Designing a minibinder against 5-carboxymethyl-2-hydroxymuconate isomerase

The target is 5-carboxymethyl-2-hydroxymuconate isomerase from Pseudomonadota.

Target sequence: MPHVILHHSDLDALGLTPERLVDAVFHGMEASELFDPNDIKVRVVPVSHYRNGRNNYSFIHAEARIMPGRTPAQKAAMSDLVLSAVQALDTPVASITVEVSDIDRACYAKAVTQESGVTLKA

Starting binder sequence: MSFMAEVREAYAVAERLGTDRFSRIFALILYKGDGTPIPDNKKISDESKEYIRLAARQVRRKAAQ

Structure prediction before any mutation:
């Protein structure tokens, strides 16, 4: 695990590609040193209809879902590190937010399907 | 100067400023969850180091204000 899902306003208007956003968030999560990089999963969801404040300002919001067991300080630092990684893209986005939440381990299921030519390790 | 020494210096700056955000980033790299130090020889990729150095530059700019 972790799964990091971003919701965002129009990236073209921000001069930003989805690839650059995904890569920044991936590397921010990796830099926390809390995860196996092979387990980090990042994806983006463009949002076409939203209301932010009176002027409908632009946004990027990241939700990182992780296994339980990290301390509140570790989770806060992870959110701060991802925030710094997105800020480093240096775009004119009005709002960047990051939250981190634990999933319920007892209710999480995973299956790994071996890709042709790829060896999976336990 | 080693990478971990760079982070310790940035941590000292963050602590002096009272910036919880940057202090938490650097503490994450320097210490385990139980508060014991992470060894200086821990392998950290060059890409991860670059993102941590970006945070270090941000805190130093803040200190110069």
């Amino acid at each position: 695990m972790p799964h990091v899902i971003l919701h965002h306003s129009d990236l073209d208007a921000l001069g930003l590609t989805p690839e650059r956003l995904v890569d920044a968030v991936f590397h921010g999560m990796e830099a926390s040193e809390l995860f196996d990089p092979n387990d980090i999963k990042v994806r983006v969801v463009p949002v076409s209809h939203y209301r932010n404040g009176r002027n409908n300002y632009s946004f990027i919001h990241a939700e990182a879902r992780i296994m339980p067991g990290r301390t509140p300080a570790q989770k806060a630092a992870m959110s701060d590190l991802v925030l710094s990684a997105v800020q480093a893209l240096d775009t004119p986005v009005a709002s960047i937010t990051v939250e981190v939440s634990d999933i319920d381990r007892a209710c999480y299921a995973k299956a790994v399907t071996q890709e042709s030519g790829v060896t999976l390790k336990a | 100067m080693s990478f971990m020494a760079e982070v310790r210096e940035a941590y000292a700056v963050a602590e002096r400023l009272g910036t919880d955000r940057f202090s938490r980033i650097f503490a994450l790299i320097l210490y385990k969850g139980d508060g014991t130090p992470i060894p200086d020889n821990k392998k950290i990729s060059d890409e991860s180091k670059e993102y941590i150095r970006l945070a270090a530059r941000q805190v130093r700019r803040k200190a110069a204000q």

Every structure and every effect on binding described here comes from computation, and none from an experiment.

1. Problem: What happens when the binder changes from R to L at position 24, in its second helix? Solution: The variant ranks worse than the starting design, which remains the current lead. R24 lies against target A76 and A77 and forms a salt bridge with target D80. The leucine variant cannot be placed reliably, but losing that charge pair is a likely cost.

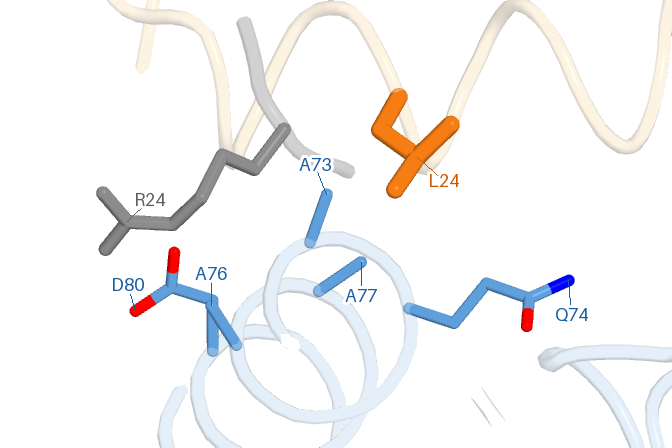
R to L at position 24, with the old side chain in gray, the new one in orange, and target A73, Q74, A76, A77 and D80 in blue. Dashes in these pictures mark polar contacts in a single prediction; only those that persist from model to model count as bonds in the text.

2. Problem: How does S to F at position 48, in the binder's third helix, fare? Solution: It is predicted to destabilize the complex. The small S48 sits against target A31. Where phenylalanine would settle is uncertain, though its ring may need more room than this spot offers.

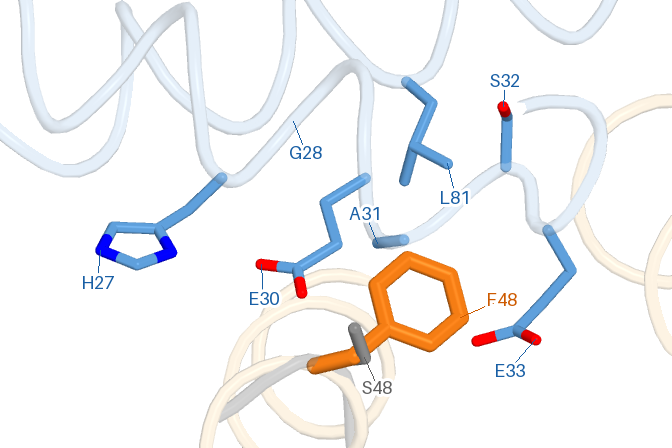
S to F at position 48, overlaid on the earlier pose, with target residues including H27, A31 and E33.

3. Problem: What should we expect from I to H at position 25, in the second helix? Solution: The design ranks worse. I25 rests on target D80 and L81. No dependable pose emerges with histidine, whose polar ring is plausibly a poorer partner for the target's leucine.

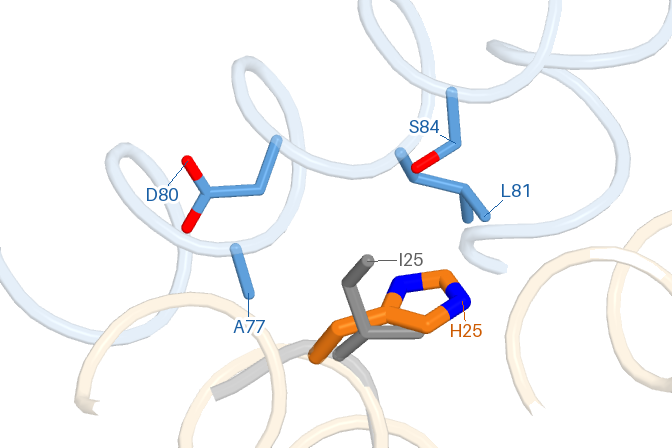
I to H at position 25, overlaid on the earlier pose, with target A77, D80, L81 and S84.

4. Problem: What does S to M at position 45, in a binder loop, do? Solution: This mutation ranks worse than the current lead. S45 only grazes target E30, and the variant's placement is uncertain, so the contacts do not explain the result.

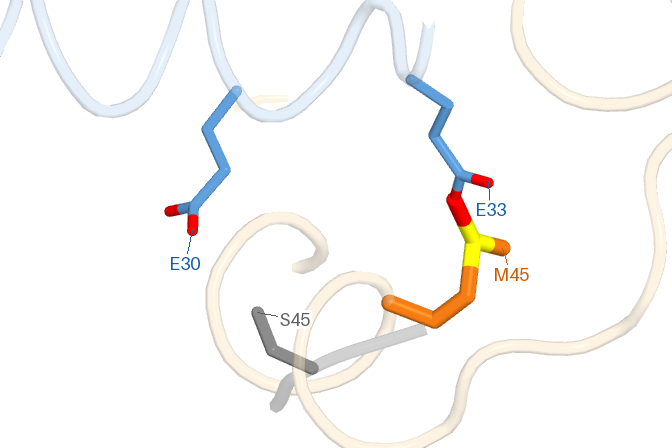
S to M at position 45, with target E30 and E33.

5. Problem: Where does A to T at position 55, in the third helix, leave the design? Solution: The change is predicted to destabilize the complex. A55 makes only glancing contact with target S84. Threonine is bulkier and less suited to helices than alanine, and either property could matter, but there is no trustworthy pose to check.

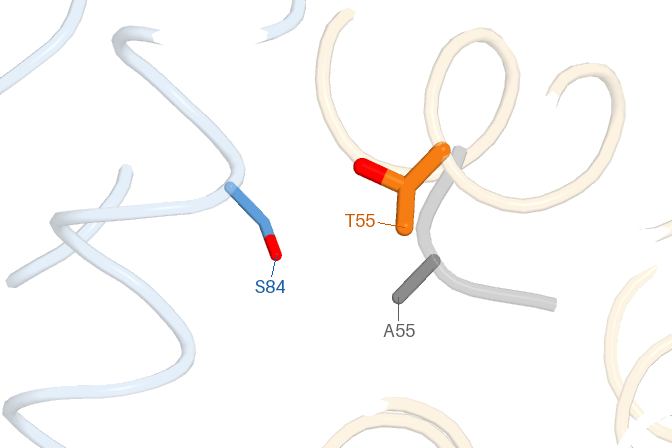
A to T at position 55, with target S84.

6. Problem: Suppose the mutation is L to R at position 28, in the second helix. What follows? Solution: The variant ranks worse. L28 nestles among target S32, L34, Q74 and A77. Arginine's contacts are unresolved, but this partly nonpolar site probably suits a compact hydrocarbon better than a long, charged side chain.

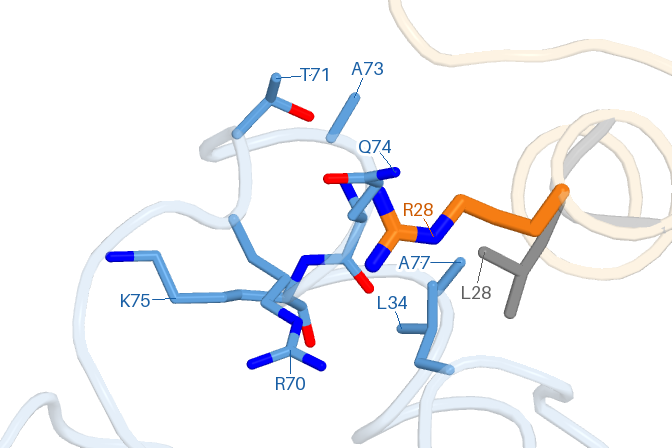
L to R at position 28, overlaid on the earlier pose, with target residues including L34, R70, Q74 and A77.

7. Problem: How does the design respond to Q to I at position 58, in the third helix? Solution: It ranks worse. Q58 forms a hydrogen bond with target S84. The variant has no reliable modelled arrangement, but an isoleucine side chain cannot make that bond, which may account for the drop.

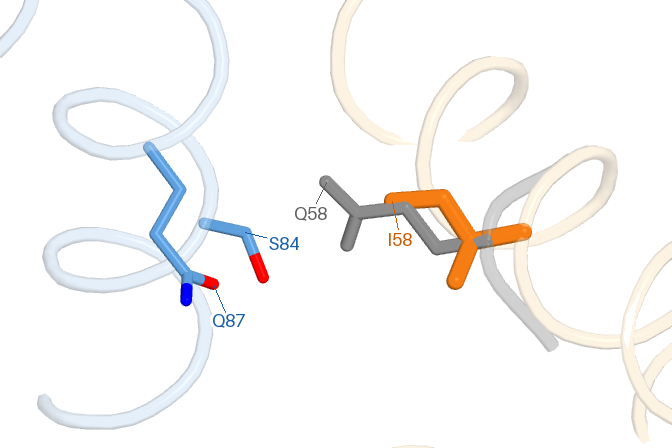
Q to I at position 58, with target S84 and Q87.

8. Problem: What comes of R to V at position 21, in the second helix? Solution: Valine is predicted to destabilize the complex. R21 lies along target D80 and L83 and hydrogen-bonds to target S84 and Q87. Although the new pose is uncertain, valine has less reach and no polar group, so it presumably gives up those bonds.

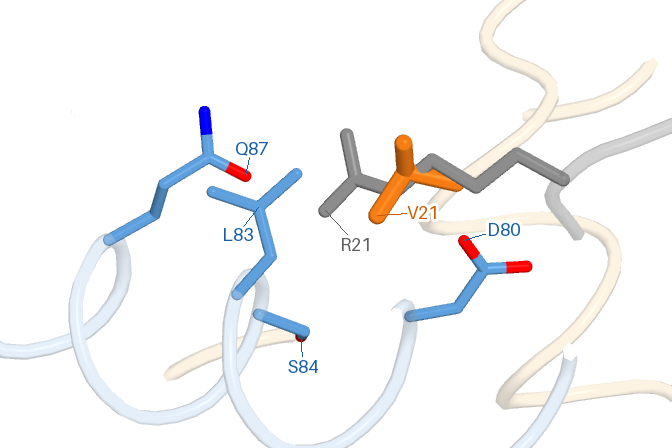
R to V at position 21, with target D80, L83, S84 and Q87.

9. Problem: Which way does K to L at position 42, in a binder loop, move the ranking? Solution: The variant ranks worse. K42 leans on target E33 and forms a salt bridge with it. Leucine yields no clear pose, and the missing positive charge beside an acidic residue is a reasonable explanation for the result.

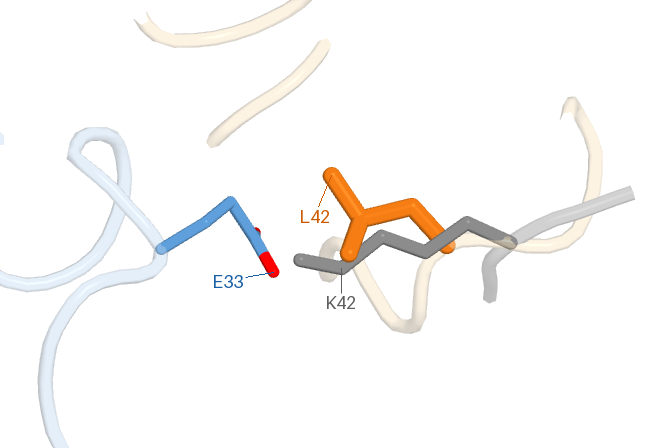
K to L at position 42, overlaid on the earlier pose, with target E33.

10. Problem: What is the effect of F to S at position 22, in the second helix? Solution: It ranks worse, leaving the starting design as the current lead. F22 merely brushes target S84, and the variant cannot be positioned with confidence, so the contacts say little. Perhaps the ring supports the binder's own fold.

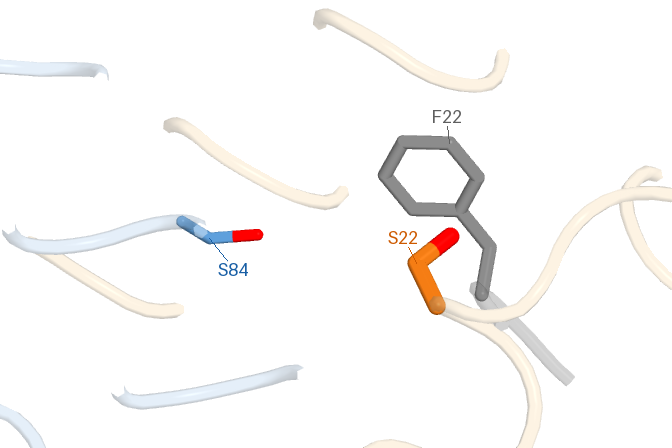
F to S at position 22, overlaid on the earlier pose, with target S84.

11. Problem: How does R to Y at position 60, in the third helix, fare? Solution: It ranks better, and Y60 is carried forward in the current lead. Neither arginine nor tyrosine keeps a consistent contact with the target. The contacts therefore leave the gain unexplained, and the effect may be indirect.

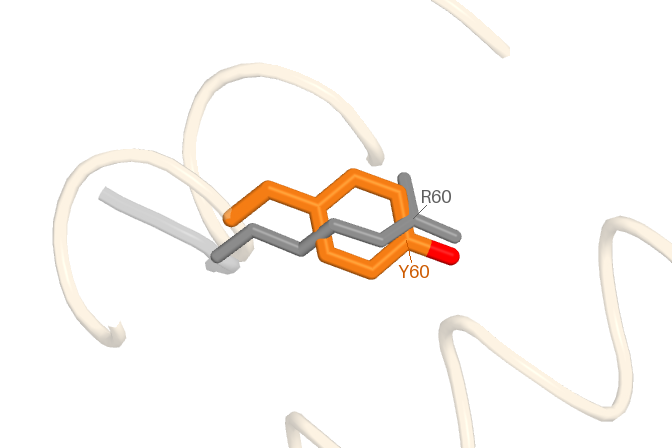
R to Y at position 60, with no target residue near enough to be drawn.

12. Problem: What happens with L to Y at position 28? Solution: The mutation is predicted to destabilize the complex, so L28 stays. Tyrosine still touches target S32, Q74 and A77 and adds a hydrogen bond to the S32 backbone, but loses target L34. Elsewhere, binder R24 stops resting on target A76 and A77, and binder K42 loses its packing against target E33. As with arginine, a larger, more polar residue seems to fit poorly, and the new bond apparently does not repay the lost packing.

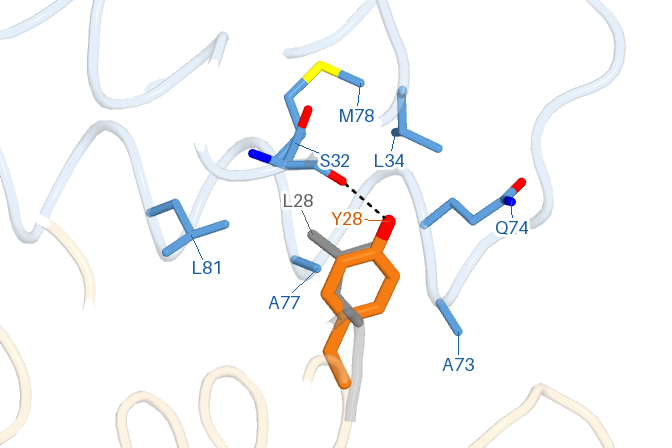
L to Y at position 28, with target residues including S32, L34, Q74 and A77.

13. Problem: What should we expect from R to V at position 24? Solution: This variant ranks far worse than the current lead. It has no dependable pose, but valine, like leucine in round 1, cannot replace arginine's salt bridge to target D80. Its short, branched shape may also reach target A76 and A77 less well and sit less comfortably in a helix.

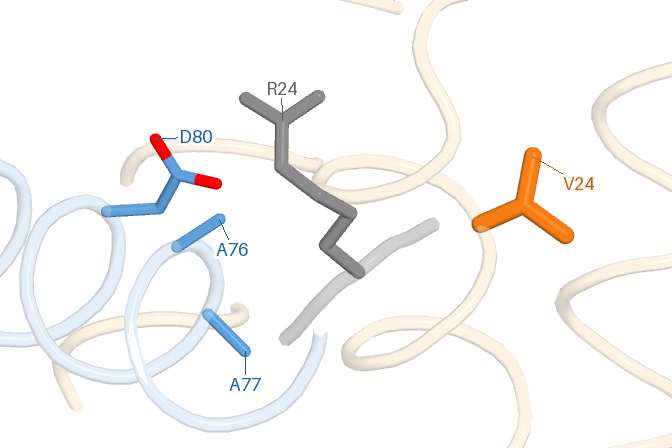
R to V at position 24, overlaid on the earlier pose, with target A76, A77 and D80.

14. Problem: What does Y to Q at position 51, in the third helix, do? Solution: It is predicted to destabilize the complex and is not kept. In the current lead, Y51 spans target A24, H27 and A85. Glutamine's contacts cannot be assigned, but a flexible amide probably covers this patch less well than a broad aromatic ring.

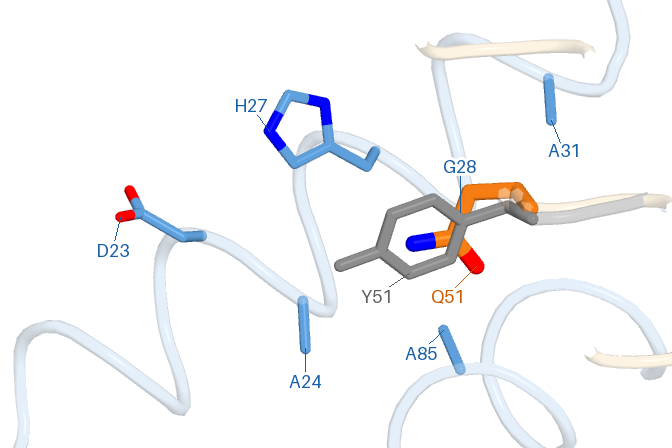
Y to Q at position 51, with target residues including A24, H27 and A85.

15. Problem: Where does R to Q at position 21 leave the design? Solution: It ranks better and becomes the current lead. Glutamine keeps arginine's packing against target D80 and L83 and its hydrogen bond to target Q87, while adding a bond to the D80 backbone. That addition may explain the gain, which comes even though binder K42 loses its packing against target E33. Valine in round 8 could supply neither side-chain bond.

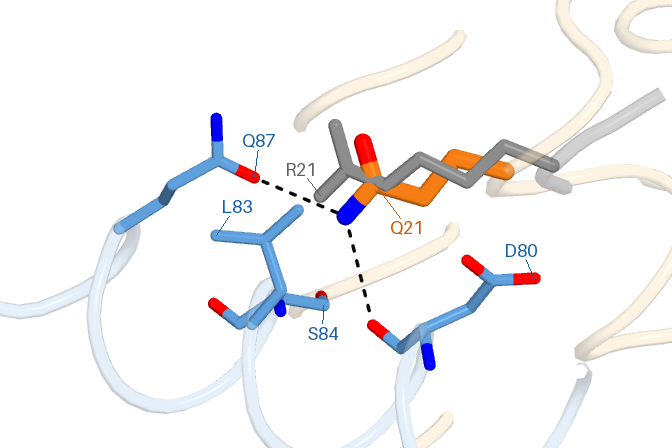
R to Q at position 21, with target D80, L83, S84 and Q87.

16. Problem: What comes of E to T at position 47, in the third helix? Solution: The design ranks far better, and T47 joins Q21 and Y60 in the current lead. Both glutamate and threonine lie against target H27, so the contacts do not account for so large a gain. One possibility is that removing a negative charge eases repulsion from nearby target E30.

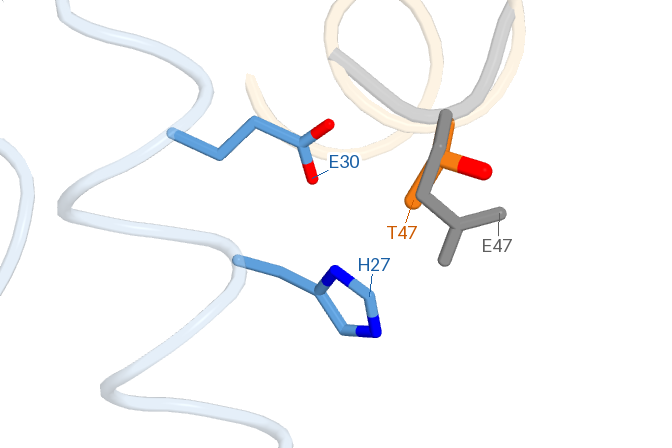
E to T at position 47, with target H27 and E30.

17. Problem: With T47 in place, how does Q to R at position 21 fare? Solution: The reversal ranks worse, so Q21 stays. Arginine retains the packing against target D80 and L83 and the bond to target Q87, but loses the bond to the D80 backbone. Other contacts appear: binder R24 touches target A76, binder K42 forms a salt bridge with target E33, and binder Q58 rests against target S84. These apparently do not compensate, which agrees with round 15.

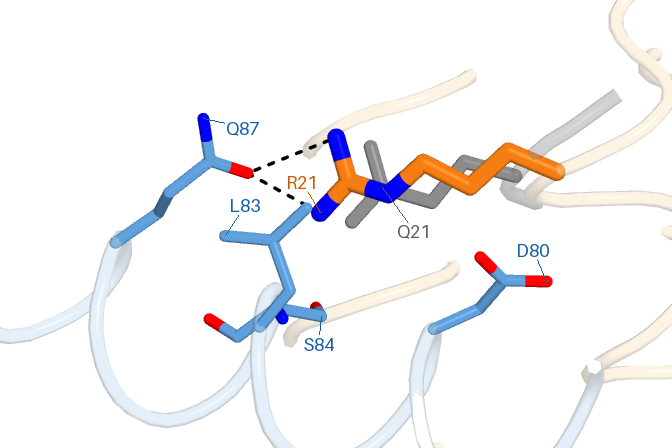
Q to R at position 21, with target D80, L83, S84 and Q87.

The best design overall comes from round 16 and ranks far better than the start, with a confidently predicted interface. It carries R to Q at position 21, E to T at position 47 and R to Y at position 60.

Final binder sequence: MSFMAEVREAYAVAERLGTDQFSRIFALILYKGDGTPIPDNKKISDTSKEYIRLAARQVYRKAAQ

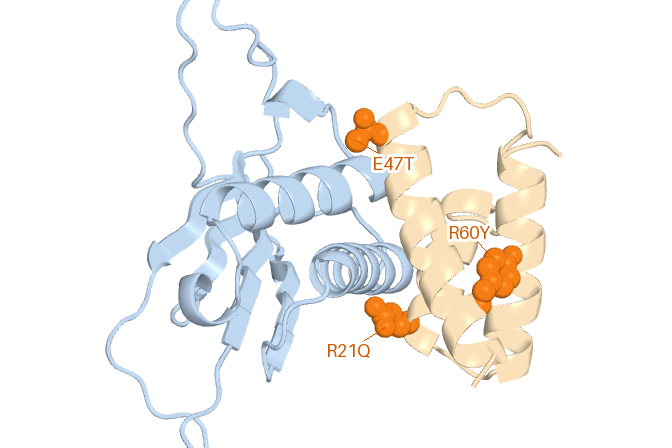
The whole final complex, with the target in pale blue, the binder in pale orange and the side chains that differ from the start as orange spheres.

So what does this target want from a binder? Along the binder's second helix, the predictions favor glutamine at 21, bonding to target Q87 and the D80 backbone, and arginine at 24, pairing with the charge of D80. Beside them they favor aliphatic side chains: I25 against target D80 and L81, and L28 among target S32, L34, Q74 and A77.

Along the third helix, they favor neutral threonine over glutamate at 47 against target H27, and a small residue at 48, where serine touches target A31 and, in the final model, hydrogen-bonds to target E33. They also prefer an aromatic ring at 51 across target A24, H27 and A85, and a hydrogen-bonding side chain at 58 for target S84. Binder I44, I52 and L54 add packing against target E33, A31 and A88 respectively, though no round tests them. Tyrosine is preferred at 60 without an evident contact.

The predictions argue against trading the polar or charged groups at binder positions 21, 24, 42 and 58 for aliphatic ones, putting more polar residues at 25 and 28, adding bulk at 45, 48 and 55, and removing the rings at 22 and 51. An added hydrogen bond accompanies a gain at 21, where the residue keeps its packing, but a loss at 28, where it gives some up.